The target is a CdiI immunity protein domain-containing protein from Allonocardiopsis opalescens, possibly a single domain of it: MAGPFWRKNKDASFAVLLSVVESYYHPETPPDGGAKLHRLVHRVGHEHVSSQVHDIPKFLDQLRAAIADPSQIPGDALDDAADFEDGSDEAFLARVWHDIYPGRPLPTADSGNGDSRAGPG

The starting design is an 82-residue minibinder: MSERERAEQLRPLEEAVADLLRDPGASVEDAARDARRRYDLGLTAETLRVILREALNIAGVRDPRRQQRLVSVAIDDVLLGQ

Structure prediction before any mutation:
């Protein structure tokens, strides 16, 4: 029965995201986890293959949702999963995104200048 | 081949993989590749997971969460399906 709540309840919010980052980013795994995850996502996307362990499309959906609003992730679950030293969930999630999609802007938050030019009204 | 015979085939493989994993520089991915090369009955993700978990137990890596992390990455590395 050992394991965190998302392994016990696969329907828990962000369970797939948490499982993937636990596998690839926890300090007890080799330090090249980001490069391995990049390669995995790329192969799934281009070679019409699938992971036997993780639902990669769902992982990517949950990653985008988490970057858009990290407060949706339960408590300290990201830190529990990946034990990162980035300083915040936002910083860690940004690193994961950029490992997978180098040079691609974050999905919602970061136009690079925060310009909401039209503003209400 | 019976399930008992298949399990008996796996035991030496689990021990060989465990020996590889005791090397501080060893990777679970390389050990998984070695297991795939030796296994002559076709290797499913379920079977590889069993082999790697038992090898990790034998090698002294017994924390289930650490096992799960290492095994998941290794399966992704050696067994992408279509």

The site on the target combines helical residues, including Ser23, Tyr24, Leu40 and the basic Lys36, Arg39 and Arg43, with loops spanning His26 to Pro30 and His48 to His54. The binder meets it mainly through its fourth helix and the tail that follows. All structures here are computer models, and every effect on binding is predicted from them rather than measured. Each design adds mutations to the current lead, the best binder so far, and is compared with it.

Q: What happens with tyrosine in place of Arg65, lysine in place of Arg69 and phenylalanine in place of Gln82?

A: The design ranks far worse, and the start remains the current lead. Originally, Arg65 and Arg69 form salt bridges with the target's Glu22 and Glu28, respectively, while Gln82 has no lasting contact. The mutant cannot be placed reliably, so disrupted charge pairing is only a possible cause.

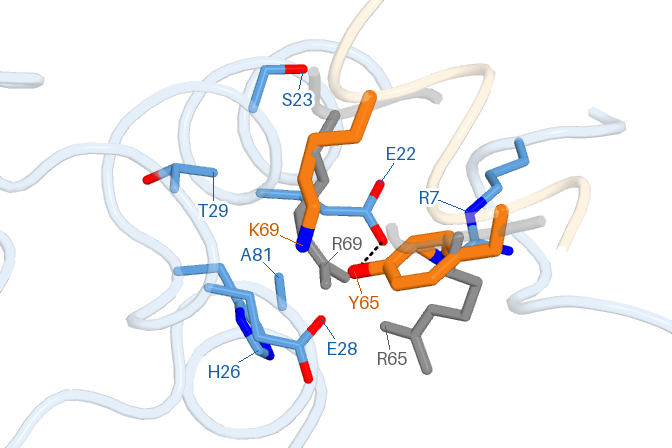
Lysine in place of Arg69 and tyrosine in place of Arg65 near target Glu22 and Glu28, with old side chains gray, new ones orange and target residues blue. Dashes in these pictures mark polar contacts in a single prediction; only those that persist from model to model count as bonds in the text.

Q: What about asparagine in place of Ser72, on the fourth helix?

A: Predicted affinity increases, making this the current lead. Serine only grazes the target's Ser23, Val53 and His54, whereas asparagine hydrogen-bonds to Ser23 and rests against Val53. The longer amide apparently spans a gap that serine cannot, outweighing a lost contact between binder Gln68 and target Arg7.

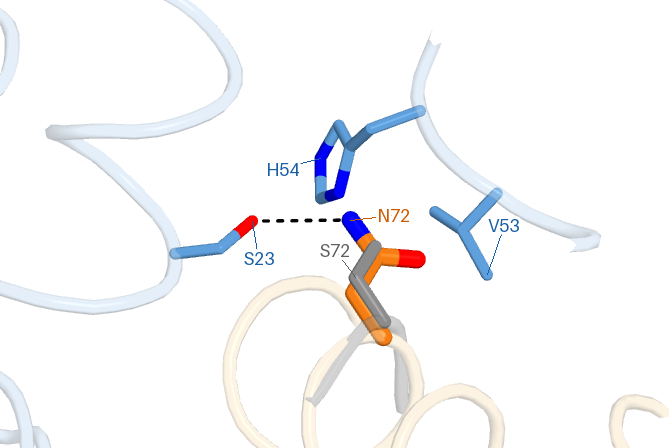
Asparagine in place of Ser72, with target Ser23, Val53 and His54.

Q: How does tryptophan fare in place of Leu70, on the same helix?

A: It is expected to be a much weaker binder and is dropped. Leucine just brushes the target's Pro30, while tryptophan lies against target Thr29 and Pro30 and hydrogen-bonds to the Glu28 backbone. These added contacts do not explain the loss, though the large ring may be hard to accommodate.

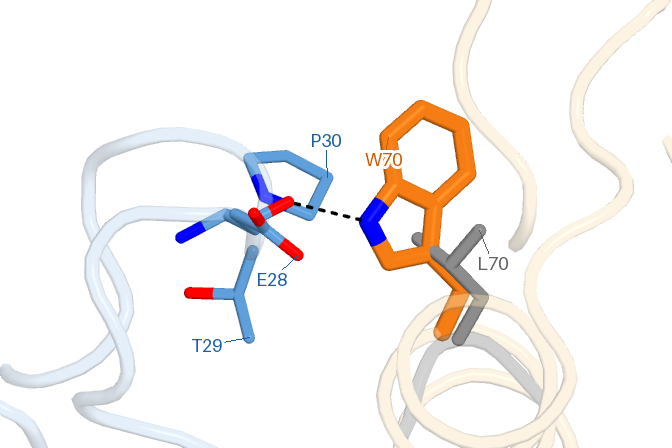
Tryptophan in place of Leu70, with target Glu28, Thr29 and Pro30.

Q: What comes of proline in place of Glu3, valine in place of Glu14 and glutamate in place of Asp77?

A: The ranking is essentially unchanged, so the current lead stays. Positions 3 and 14, on the first helix, engage the target neither before nor after. On the fourth helix, position 77 trades a faint touch on target Arg43 for a salt bridge with target Arg39, without net benefit in this combination.

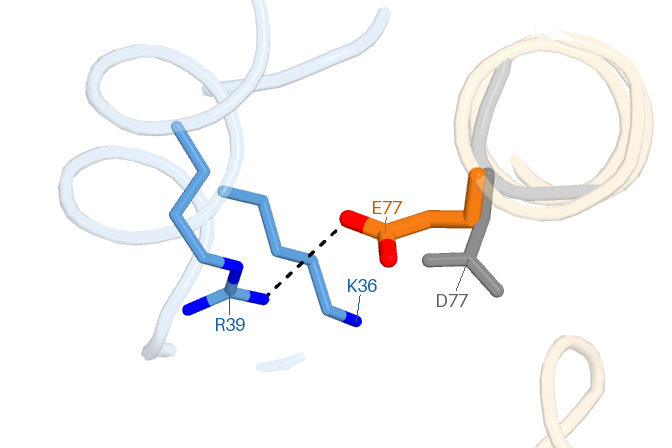
Glutamate in place of Asp77, with target Lys36 and Arg39.

Q: And tyrosine in place of Leu79, in the tail?

A: Predicted affinity decreases sharply, and leucine stays. Either side chain hardly reaches the target's Gln52, but the neighbours suffer: binder Leu80 leaves target Ser51, and binder Gln82 loses a backbone hydrogen bond with target Gln52. The bulky ring probably displaces the tail.

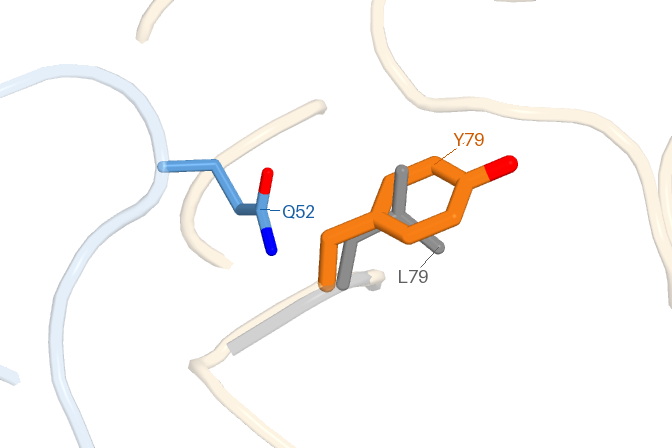
Tyrosine in place of Leu79, with target Gln52.

Q: What follows from glutamate in place of Asp77 together with serine in place of Gly81?

A: This design ranks better, and both mutations carry forward. Glu77 again pairs with target Arg39. Ser81 keeps glycine's backbone-to-backbone hydrogen bond with target Ser50, adds a side-chain bond to it and leans on target Gln52. The backbone bond to Gln52 passes from binder Gln82 to Leu79, and binder Arg65 meets target Pro4. Since Glu77 brings no gain in its earlier combination, serine may be the difference, but it is not tested alone.

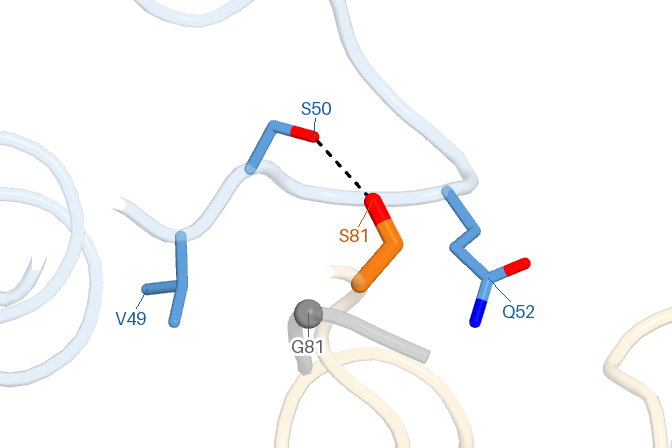
Serine in place of Gly81, with target Val49, Ser50 and Gln52.

Q: What of alanine in place of Glu77, tyrosine in place of Leu80 and glycine in place of Ser81?

A: Together they are expected to reduce affinity greatly, and none is kept. No dependable model of the complex emerges. Alanine cannot form the salt bridge, glycine lacks serine's hydroxyl, and tyrosine may not fit where Leu80 nestles among the target's Leu40, Arg43, Val49 and Ser51. Any of these could contribute.

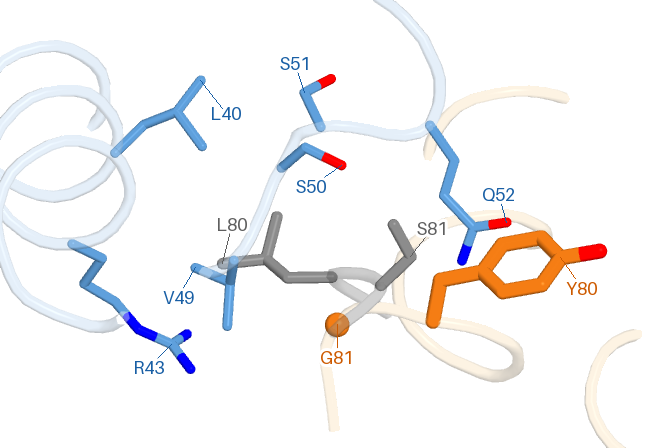
Tyrosine in place of Leu80 and glycine in place of Ser81, overlaid on the earlier pose near target Leu40, Arg43, Val49 and Ser50.

Q: How about lysine in place of Glu29, arginine in place of Ala45 and lysine in place of Leu80?

A: The design ranks far worse and is set aside. In the current lead, Glu29 on the second helix pairs with target Lys36, Ala45 on the third touches target Gln52, and Leu80 lies against target Leu40 and Arg43. Added positive charge plausibly repels this basic surface, although the mutant's placement is too uncertain to tell.

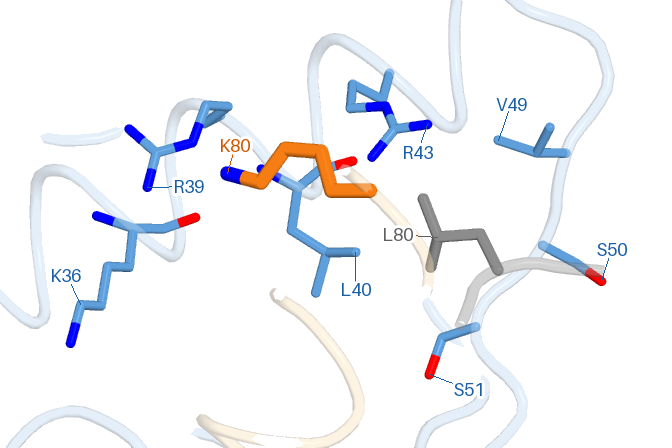
Lysine in place of Leu80, overlaid on the earlier pose near target Arg39, Leu40, Arg43 and Val49.

Q: What do methionine in place of Glu77 and glutamate in place of Leu79 do?

A: Predicted affinity decreases steeply, so neither stays. Met77 rests on the target's Tyr24 and Lys36 but gives up the bridge to its Arg39. Glu79 touches target Gln52 without the former backbone bond. Binder Leu80 gains a backbone bond with target Arg43 but leaves Val49, and binder Ser81 loses its bonds to target Ser50, suggesting a shifted tail.

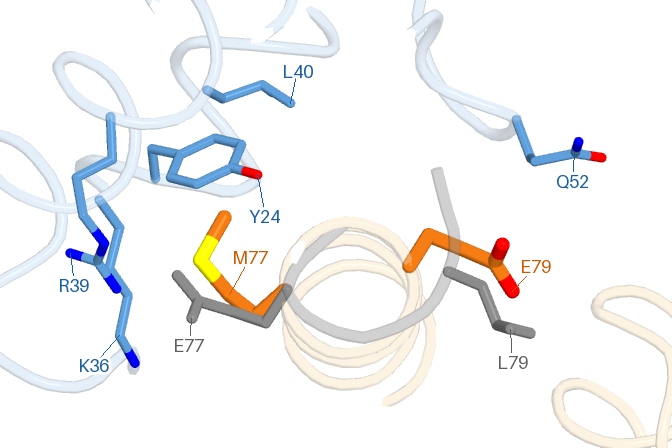
Methionine in place of Glu77 and glutamate in place of Leu79, with target Tyr24, Lys36, Arg39 and Gln52.

Q: And threonine in place of Arg65 with valine in place of Leu79?

A: A weaker binder is expected, and the current lead holds. Threonine replaces an unfavorable positive charge near target Arg7 with a hydrogen bond, but forfeits the salt bridge to target Glu22 and the contact with Pro4. Val79 loses the backbone bond to target Gln52, perhaps because its branched side chain restricts the backbone. New contacts from binder Arg69, Asp76 and Ser81 evidently do not compensate.

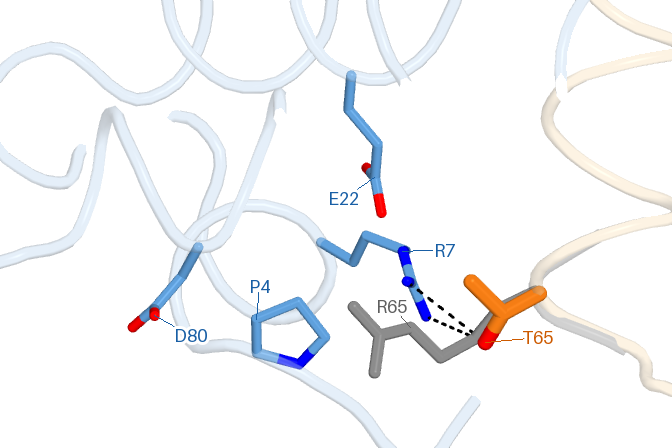
Threonine in place of Arg65, with target Pro4, Arg7 and Glu22.

Q: What results from valine in place of Ala26, aspartate in place of Glu29 and lysine in place of Arg66?

A: They are expected to enhance affinity, and all three join the current lead. Loop position 26 stays off the target, position 29 keeps its salt bridge to target Lys36, and position 66 still skims target Glu28. Binder Val73 newly meets Lys36, which may reflect a closer fit, but no single mutation can take the credit.

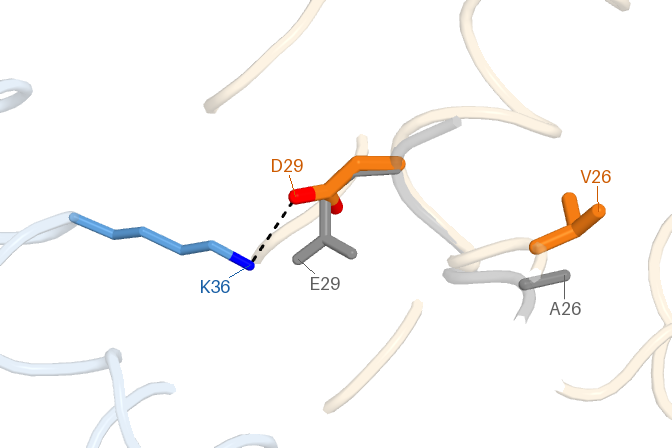
Aspartate in place of Glu29 and valine in place of Ala26, with target Lys36.

Q: How do isoleucine in place of Val61 and methionine in place of Leu79 compare?

A: Predicted affinity holds about steady, and neither is adopted. Loop position 61 has no regular partner either way. Methionine, hydrophobic and similar to leucine in size, preserves the backbone bond to target Gln52.

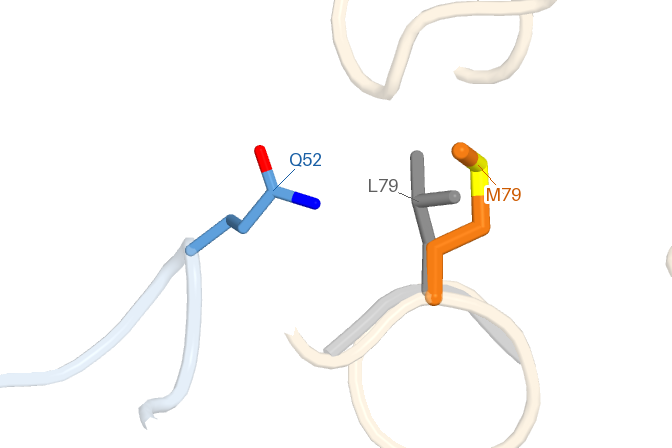
Methionine in place of Leu79, with target Gln52.

Q: What happens with proline in place of Ser2, aspartate in place of Leu70 and glutamine in place of Leu79?

A: This ranks far worse and is discarded, with no trustworthy bound arrangement to inspect. Beforehand, Ser2 is off the interface, Leu70 grazes target Pro30 and Leu79 makes the backbone bond with target Gln52. Making both leucines polar may disturb local packing, and aspartate could be repelled by target Glu28.

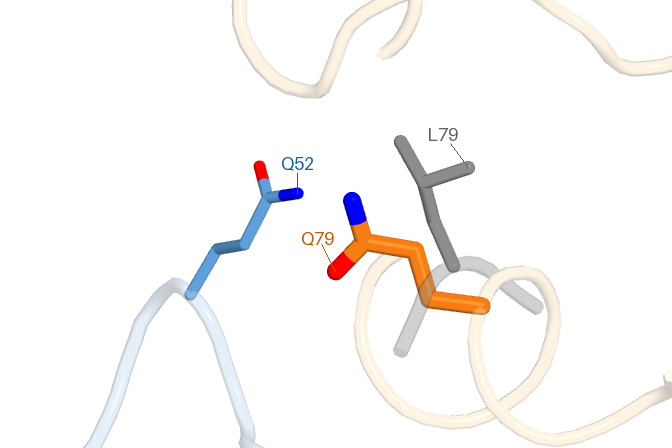
Glutamine in place of Leu79, with target Gln52.

Q: What if proline in place of Ser2 comes with methionine in place of Leu79?

A: The design ranks about level with the current lead, which stays. Position 2 remains out of contact, and Met79 retains the bond to target Gln52. Proline thus seems tolerated, which points to position 70, position 79 or both for the preceding loss.

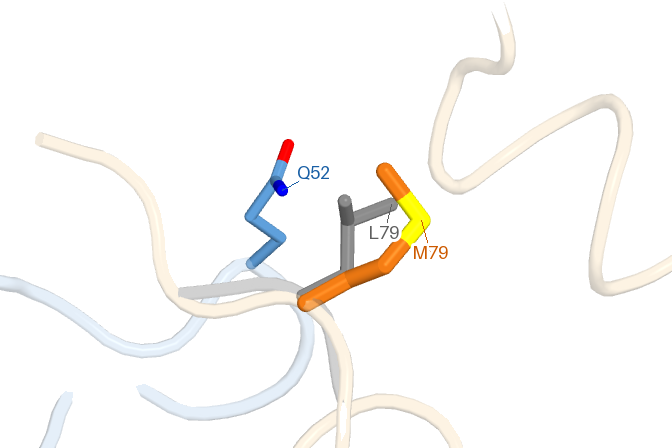
Methionine in place of Leu79, beside target Gln52.

Q: What about aspartate in place of Asn72 and tyrosine in place of both Glu77 and Leu79?

A: A large decrease in affinity is predicted, and none carries forward. Asp72 keeps asparagine's contacts and adds a salt bridge with target Arg7. However, Tyr77 abandons target Lys36 and Arg39, while binder Tyr79 and Ser81 lack the backbone bonds to target Gln52 and Ser50. These losses appear to outweigh the new bridge and gains at binder Gln68, Arg69 and Leu80.

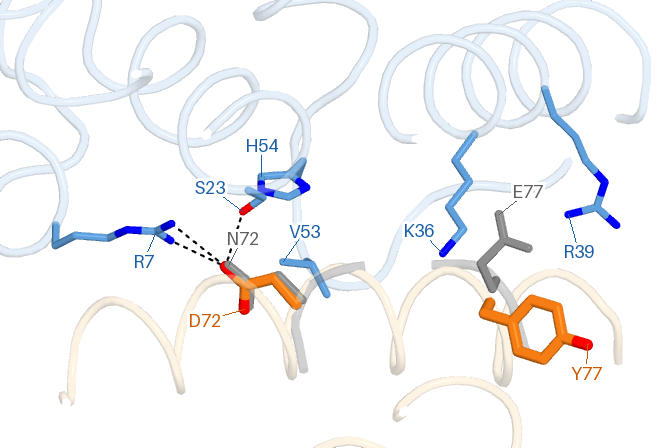
Aspartate in place of Asn72 and tyrosine in place of Glu77, with target Arg7, Ser23, Lys36 and Arg39.

Q: What is the effect of proline in place of Met1 and isoleucine in place of Gly42?

A: The pair is expected to reduce affinity and is not kept. Neither loop position holds a target contact before or after, so the interface offers no explanation. Gly42 may allow a backbone turn that isoleucine resists.

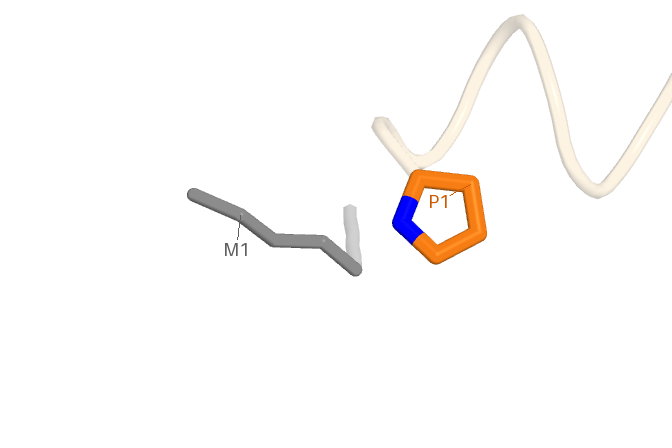
Proline in place of Met1, with the old binder overlaid on the new pose and no target residue close enough to draw.

Q: And leucine in place of the binder's Arg36, with glutamate in place of Gln68?

A: Predicted affinity is about the same, so the current lead stands. These positions, on the second and fourth helices, form no persistent target contact in either version, which may be why their charges seem to matter little.

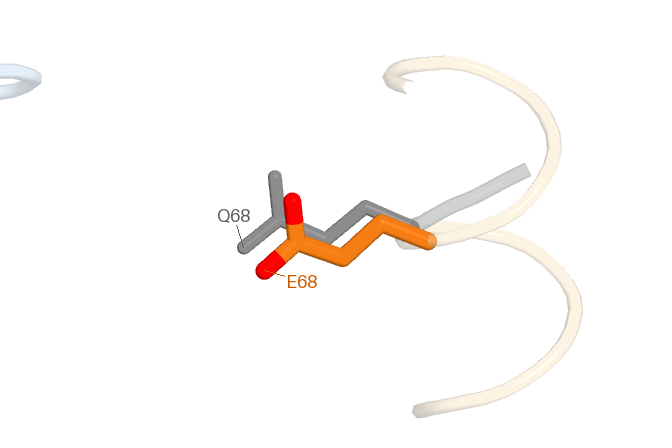
Glutamate in place of Gln68, with no target residue near enough to be shown.

The best design overall combines Val26, Asp29, Lys66, Asn72, Glu77 and Ser81. It ranks far better than the start, and its interface is modelled with confidence.

Its sequence is: MSERERAEQLRPLEEAVADLLRDPGVSVDDAARDARRRYDLGLTAETLRVILREALNIAGVRDPRKQQRLVNVAIDEVLLSQ

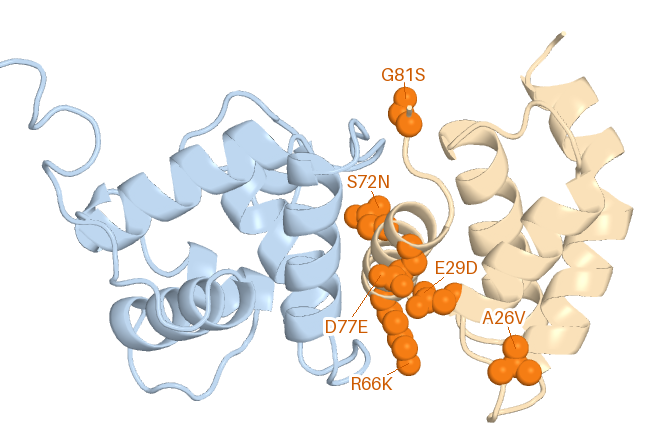
The whole final complex, with the target pale blue, the binder pale orange and side chains that differ from the start as orange spheres.

The predictions favor a binder whose fourth helix and tail carry the interface, with charges that complement the target's. Acidic side chains at binder positions 29 and 77 pair with target Lys36 and Arg39, while arginine at 69 pairs with target Glu28. Asparagine at 72, the only gain traced to a single mutation, supplies an amide that reaches target Ser23. Binder Asp76 hydrogen-bonds to target Tyr24, Ser51 and His54, with binder Val73 and Ile75 providing hydrophobic packing nearby, though these three are never varied.

In the tail, the models favor leucine or methionine at 79, leucine at 80 against target Leu40, Arg43 and Val49, and serine at 81, with the backbone bonds to target Gln52 and Ser50 intact. They most clearly disfavor tryptophan at 70 and tyrosine at 79. Combined mutations also caution, less directly, against replacing binder Arg65 or Gly42, removing the acid at 77, making 70 or 79 polar, or bringing positive charge toward the target's basic patch.